Look first at a phenylalanine on one strand of our target, an oily ring at a site it shares with serines and arginines. The target is pyridoxamine 5'-phosphate oxidase from Microbacteriaceae, and the binder is a helical miniprotein of 93 residues. Every structure and outcome here is computed, with no experiment behind it.

Here is the target: MVLDPHERASVVAFLRDHGRGVVATVSPDGSPEAALVGLVALDDGSILFNAFASSRKVANLRVQPAIALVVGTSGDVTLQIEGTAALAPLDRRDALGEEFLRHAPGSRVHDEAIALIVVTPQWVRCYDASTAPSVSAEARWDRGILPSD

And here is the starting binder: SKNLSKEEKREAYEKFAAEAREFERKNAGAKKLSEAAKKEFTALFEEFKRKVGLEAVKELDRILKIFLDDWGGDDLTLEDFLDAVEGIVDANN

Modelled complex:
């Protein structure tokens, strides 16, 4: 499947093929902080990752929900995502944890020391350096009705 | 235990973090840690806990067990573990 930021299924497939990405969060003083995490993409385009509940990235997200992601750092094609992230709502936590386990069966996601984070993409950009000149495309996903171009 | 300055705890953390990153380099590519490797890392972590006076903090033991048992997985990284350790140390100042 060709990666196309206007095609949610292609973005989900790319995320699933790579399984890891760099996430960037914002500290209380406005500083960027980045970490490599395992990612699980859902069919609706939501992205899950877990982290120790005591980690700085979780503390950052509790105060400032803005998040950015980069996936595909070892290849010629990269995916950039900007959006918001939050701890999984209590009424969805168990179900989302089971979704995470289906894609990451060894995960300790249900341990109380682990926070499960839900990323809602709002902007998606694909960058393809396999060609000269390189090619990029981007789309907005932040409208509940229709993606922006 | 309770008399260490924030600076002394920071220095202890940075030393532990450097040791942990070296441990990761030595064990890169391993899908599962040997018992000897687990004991090595645990000894480093216990020394760190002793230095910062947090030997009785059960959350530190729990995250250590999770981290070591999840080695080689794509789920949790050394940097996630170190970040959690720093957060727990800060919360117990």
């Amino acid at each position: 499947m060709v990666l196309d930021p206007h095609e949610r299924a292609s973005v989900v497939a790319f995320l699933r093929d790579h399984g890891r990405g760099v996430v960037a969060t914002v500290s209380p003083d406005g500083s960027p902080e980045a970490a490599l995490v395992g990612l699980v993409a859902l069919d609706d385009g939501s992205i899950l990752f877990n982290a120790f509940a005591s980690s700085r990235k979780v503390a950052n997200l509790r105060v400032q929900p803005a998040i950015a992601l980069v996936v595909g750092t070892s290849g010629d094609v990269t995916l950039q995502i900007e959006g918001t992230a939050a701890l999984a709502p209590l009424d969805r936590r168990d179900a989302l944890g089971e979704e995470f386990l289906r894609h990451a069966p060894g995960s300790r996601v249900h341990d109380e020391a682990i926070a499960l984070i839900v990323v809602t993409p709002q902007w998606v950009r694909c960058y393809d350096a396999s060609t000269a000149p390189s090619v990029s495309a981007e789309a907005r996903w932040d409208r509940g009705i229709l993606p922006s171009d | 235990s309770k008399n260490l300055s924030k600076e002394e705890k920071r220095e202890a953390y940075e030393k532990f973090a450097a040791e942990a990153r070296e441990f990761e380099r030595k064990n890169a590519g391993a899908k599962k840690l040997s018992e000897a490797a687990k004991k090595e890392f645990t000894a480093l972590f216990e020394e760190f806990k002793r230095k910062v006076g947090l030997e009785a903090v059960k959350e530190l033991d729990r995250i250590l067990k999770i981290f070591l048992d999840d080695w080689g997985g794509d789920d949790l990284t050394l940097e996630d573990f170190l970040d959690a350790v720093e957060g727990i140390v800060d919360a117990n100042n």

Each trial makes its swaps in the best binder so far, which I call the baseline.

We begin with Gly87→Gln, in the binder's fourth helix. The glycine has no contacts to describe, because the starting design cannot be placed reliably on the target. The resulting binder is predicted to be tighter, and becomes our baseline. Gln87 rests against the target's Ser54, Ser55 and Arg56. It probably supplies surface that glycine lacks, and may also steady the helix.

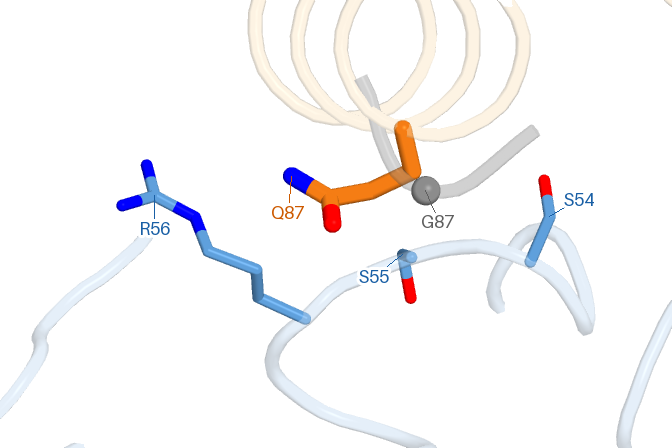
Gly87→Gln beside target Ser54, Ser55 and Arg56, with the old residue gray, the new one orange and the target's residues blue. Dashes in these pictures mark polar contacts in a single prediction; the description keeps to bonds found in a majority of the models.

Next is Leu76→His, in a binder loop, where leucine touches the target's Asn50, Ala51, Phe52 and Ile114. The model reports improved binding, so we keep it. Histidine stays against Phe52 and hydrogen-bonds to Asn50, a polar match that may help in this setting. Elsewhere, binder Glu59 gains a hydrogen bond to target Ser54, while binder Asp75 loses one to target Ser107.

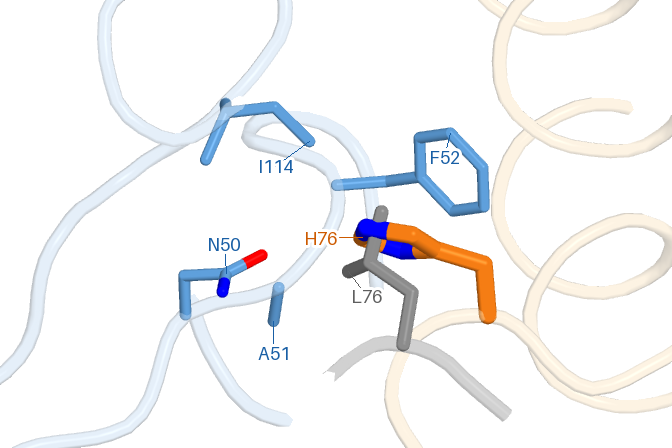
Leu76→His among target Asn50, Ala51, Phe52 and Ile114.

Now try Ile66→Glu, in the third helix. The isoleucine nestles against target Phe52, Arg108, Asp111 and Ile114. This variant's predicted engagement fades sharply, and the baseline stands. No reliable bound arrangement remains, plausibly because a carboxylate is costly to bury beside oily side chains and another acid.

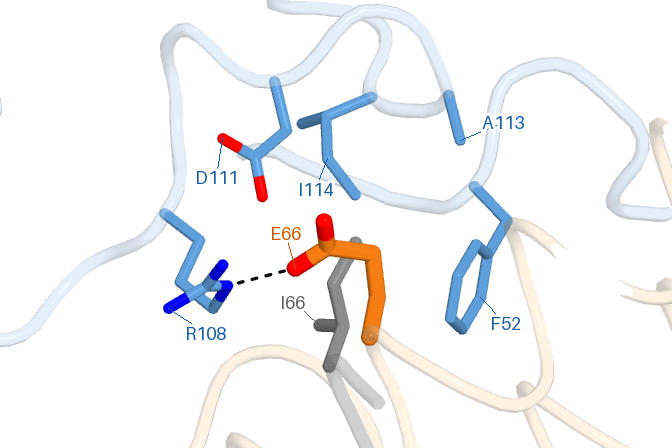
Ile66→Glu with target Phe52, Arg108, Asp111 and Ile114.

Back in the loop, we pair Asp74→Pro with His76→Leu. The aspartate forms a salt bridge with target Arg20, and the histidine meets target Asn50 and Phe52. Taken together, the swaps are expected to bind less tightly, so we leave them. Pro74 touches target Ala104 instead, and Leu76 trades the Asn50 hydrogen bond for nonpolar contact. Lost polar contacts may matter, but this trial cannot divide the blame.

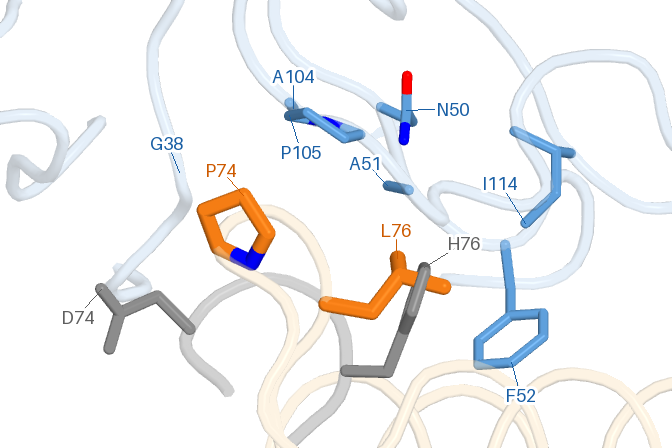
Asp74→Pro and His76→Leu near target Asn50, Phe52, Ala104 and Ile114.

Consider Phe48→Leu in the second helix with Asp70→Glu in the third. Neither old residue keeps any lasting contact with the target. The resulting binder is computed to be tighter, and both swaps carry forward. Leu48 still makes no lasting contact, but Glu70 lies against target Arg108 and hydrogen-bonds to its backbone, while the binder's loop gains hydrogen bonds to target Arg20 and Ser107. Glutamate's extra reach is a tempting explanation, though the swaps come together.

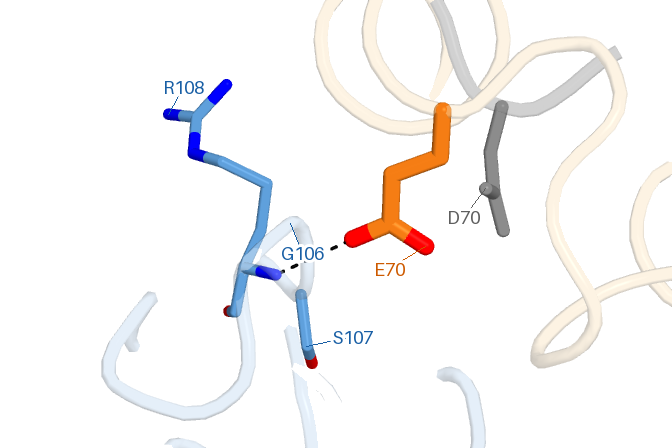
Asp70→Glu beside target Gly106, Ser107 and Arg108.

Another pair is Phe67→Tyr and Gln87→Lys. The phenylalanine, in the third helix, only grazes target Phe52, while the glutamine covers target Ser54 through Arg56. The model returns severely impaired binding, and we keep neither. The binder has no dependable placement. Lysine might be repelled by Arg56, or the added hydroxyl might fit poorly.

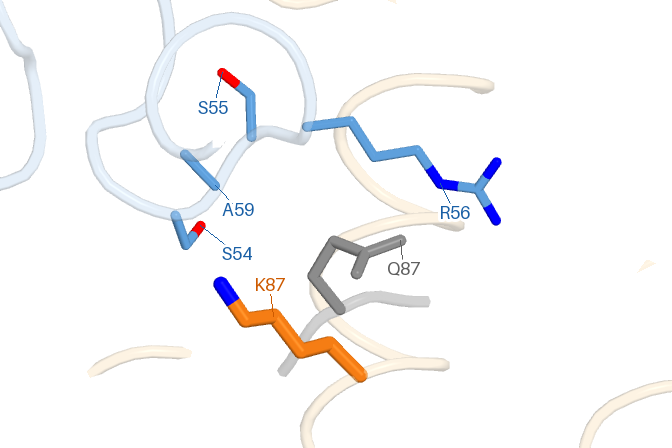
Gln87→Lys near target Ser54, Ser55 and Arg56.

What about Ile63→Tyr? This third-helix isoleucine leans on target Phe52. Modelled engagement weakens, so isoleucine stays. Yet tyrosine keeps the Phe52 contact, reaches target Ala113, and hydrogen-bonds to target Ala53 and Ser54. Those added contacts do not explain the loss; perhaps the bulky ring is awkward to accommodate.

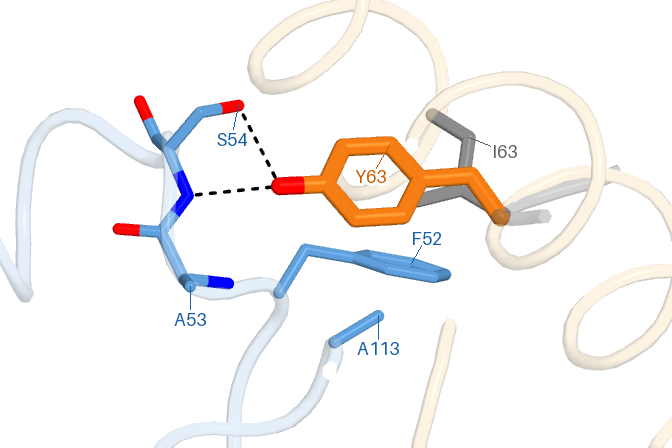
Ile63→Tyr with target Phe52, Ala53, Ser54 and Ala113.

At the same spot against target Phe52, we try Ile63→Val. Taken alone, it is predicted to bind about as tightly as the baseline, which stays unchanged. Valine still touches the ring, suggesting that a compact, branched hydrophobic side chain is enough.

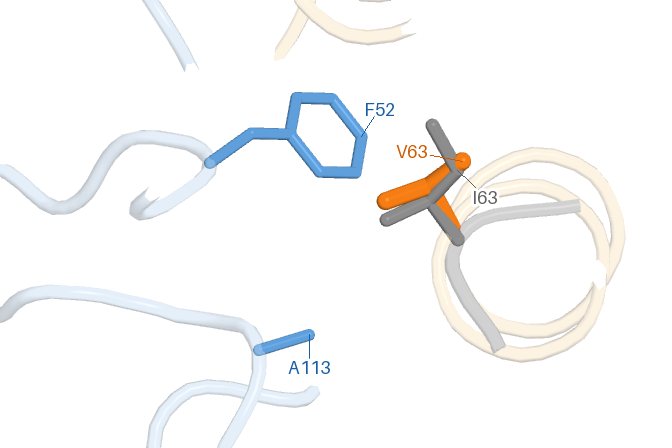
Ile63→Val beside target Phe52 and Ala113.

On the fourth helix, Asp80→Phe replaces an acid that pairs with target Lys57. The result is a far looser binder in the prediction, and we set it aside. With no trustworthy complex to inspect, I can only infer that losing the salt bridge, adding a large ring, or both, upsets the fit.

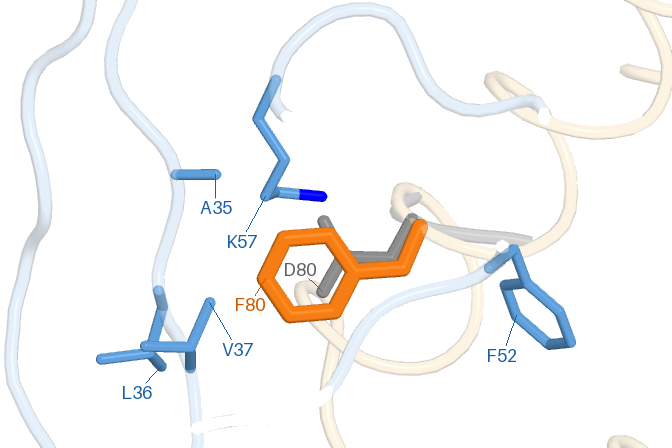
Asp80→Phe laid onto the baseline's pose, near target Leu36, Val37, Phe52 and Lys57.

Asp74→Glu lengthens the loop acid, which now holds target Arg20 through both a salt bridge and a backbone hydrogen bond. The model's answer is impaired binding, so the baseline holds. Glutamate still touches Arg20 but loses both links, gaining a backbone hydrogen bond with target Gly38. The longer, more flexible side chain may suit this loop poorly.

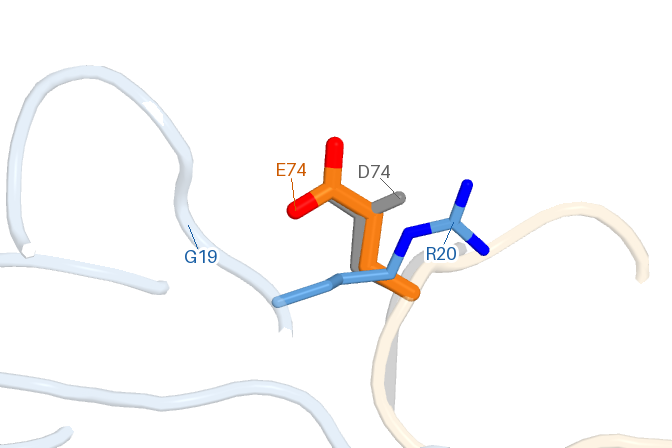
Asp74→Glu beside target Gly19 and Arg20.

Now we combine Glu70→Asp and His76→Leu. The glutamate bonds to the backbone of target Arg108; the histidine bonds to target Asn50 and touches Ala51 and Phe52. Predicted engagement fades, and neither swap is kept. Asp70 only brushes the target's loop from Gly106 to Arg108, while Leu76 adds contact with target Ile114. Both hydrogen bonds are gone, and either loss could matter.

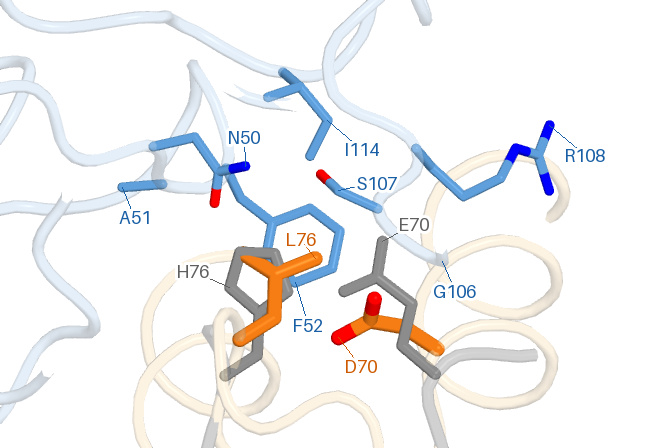
Glu70→Asp and His76→Leu with target Asn50, Phe52, Arg108 and Ile114.

Glu70→Trp and Asp80→Trp change the partners of target Arg108 and Lys57, respectively. Together they are expected to bind far less tightly, and the baseline remains. The model finds no convincing way to seat this binder. Large rings in place of acids probably sacrifice polar pairing and crowd the interface, though we cannot separate their effects.

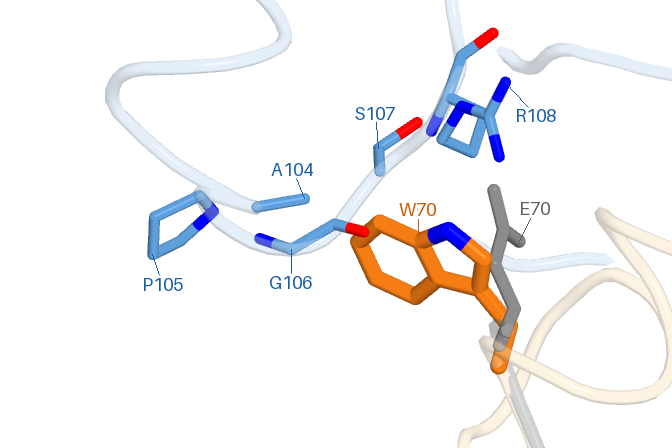
Glu70→Trp laid onto the baseline's pose, along target Ala104 through Arg108.

Here is His76→Leu by itself, again removing the histidine that meets target Asn50, Ala51 and Phe52. The resulting binder is predicted to be about as tight as the baseline, so histidine stays. Leucine touches target Ala51, Phe52 and Ile114, perhaps making up for the hydrogen bond. Histidine's earlier advantage therefore seems to depend on context, and the loss when leucine accompanies Glu70→Asp points toward position 70.

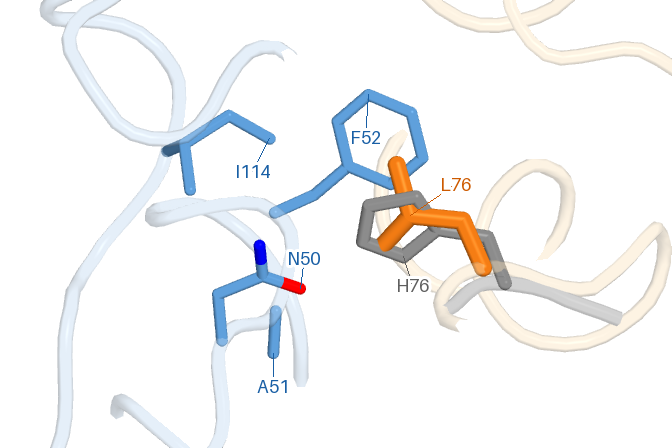
His76→Leu among target Asn50, Ala51, Phe52 and Ile114.

We also take Asp74→Pro by itself, replacing the salt-bridge partner of target Arg20. The model reports improved binding, and proline joins the baseline. The bridge is gone, but Pro74 keeps the contact and backbone hydrogen bond with Arg20, and adds a backbone bond with target Gly38. Glutamate reaches Gly38 too, so that bond alone is no explanation; proline may hold the loop in a useful shape. Its earlier pairing with Leu76, on a different baseline, suggests that the benefit depends on its surroundings.

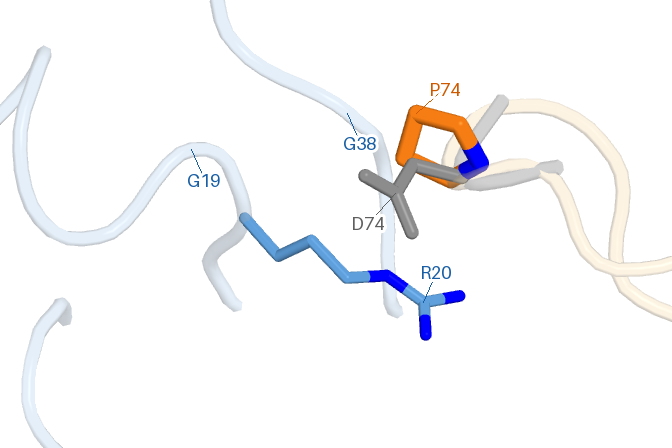
Asp74→Pro with target Gly19, Arg20 and Gly38.

Now take Phe41→Leu in the second helix with Lys65→Glu in the third. The phenylalanine has no persistent target contact, and the lysine sits near target Arg108, another positive charge. Predicted engagement intensifies, and we keep both swaps. Leu41 makes no persistent contact either, while Glu65 forms a salt bridge with Arg108. Binder Arg62 also pairs with target Asp111, though it comes close to Arg108. Turning repulsion into attraction is the likely benefit, but no trial isolates it.

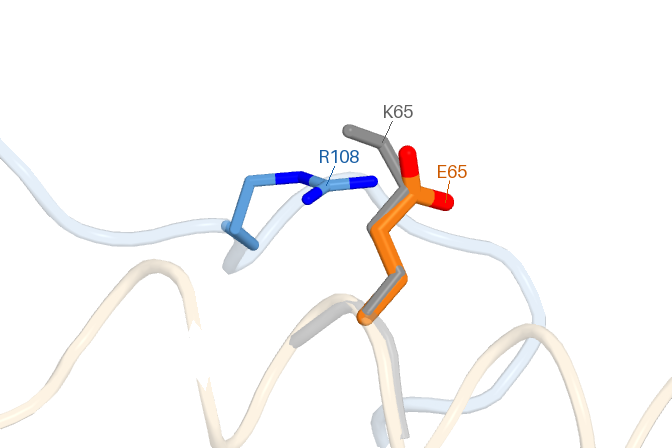
Lys65→Glu beside target Arg108.

That gives us the best design overall, carrying Phe41→Leu, Phe48→Leu, Lys65→Glu, Asp70→Glu, Asp74→Pro, Leu76→His and Gly87→Gln. It is predicted to bind far better than the start, with a confidently modelled interface.

Here is its sequence: SKNLSKEEKREAYEKFAAEAREFERKNAGAKKLSEAAKKELTALFEELKRKVGLEAVKELDRILEIFLDEWGGPDHTLEDFLDAVEQIVDANN

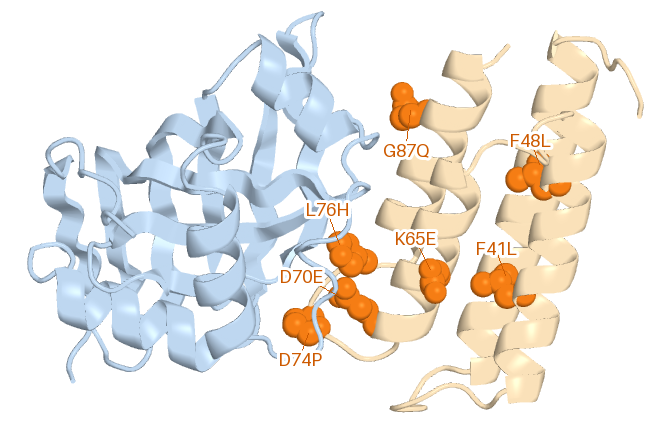
The final complex, with the target pale blue, the binder pale orange and side chains that differ from the start as orange spheres.

So what does this target want? Around its Phe52, the predictions favor hydrophobic binder residues: isoleucine at 66 and isoleucine or valine at 63, supported by the untested Phe81 and Ala84. They favor acids facing the target's positive charges, with binder Glu65 and Asp69 at Arg108, Asp80 at Lys57, and Asp83 at Arg56. At binder position 70, they prefer glutamate, which is long enough to reach the backbone of target Arg108.

In the binder's loop, they favor proline at 74 alongside histidine at 76, although leucine at 76 can do as well while 74 is still aspartate. Binder position 87 does well with glutamine against the target's Ser54 through Arg56.

They disfavor an acid at binder position 66, tyrosine at 63, glutamate at 74 and an aromatic ring at 80. Tyrosine at 67, lysine at 87 and tryptophan at 70 are suspect, but appear only in paired swaps. Across this site, the predictions favor matching size and charge over simply adding contacts.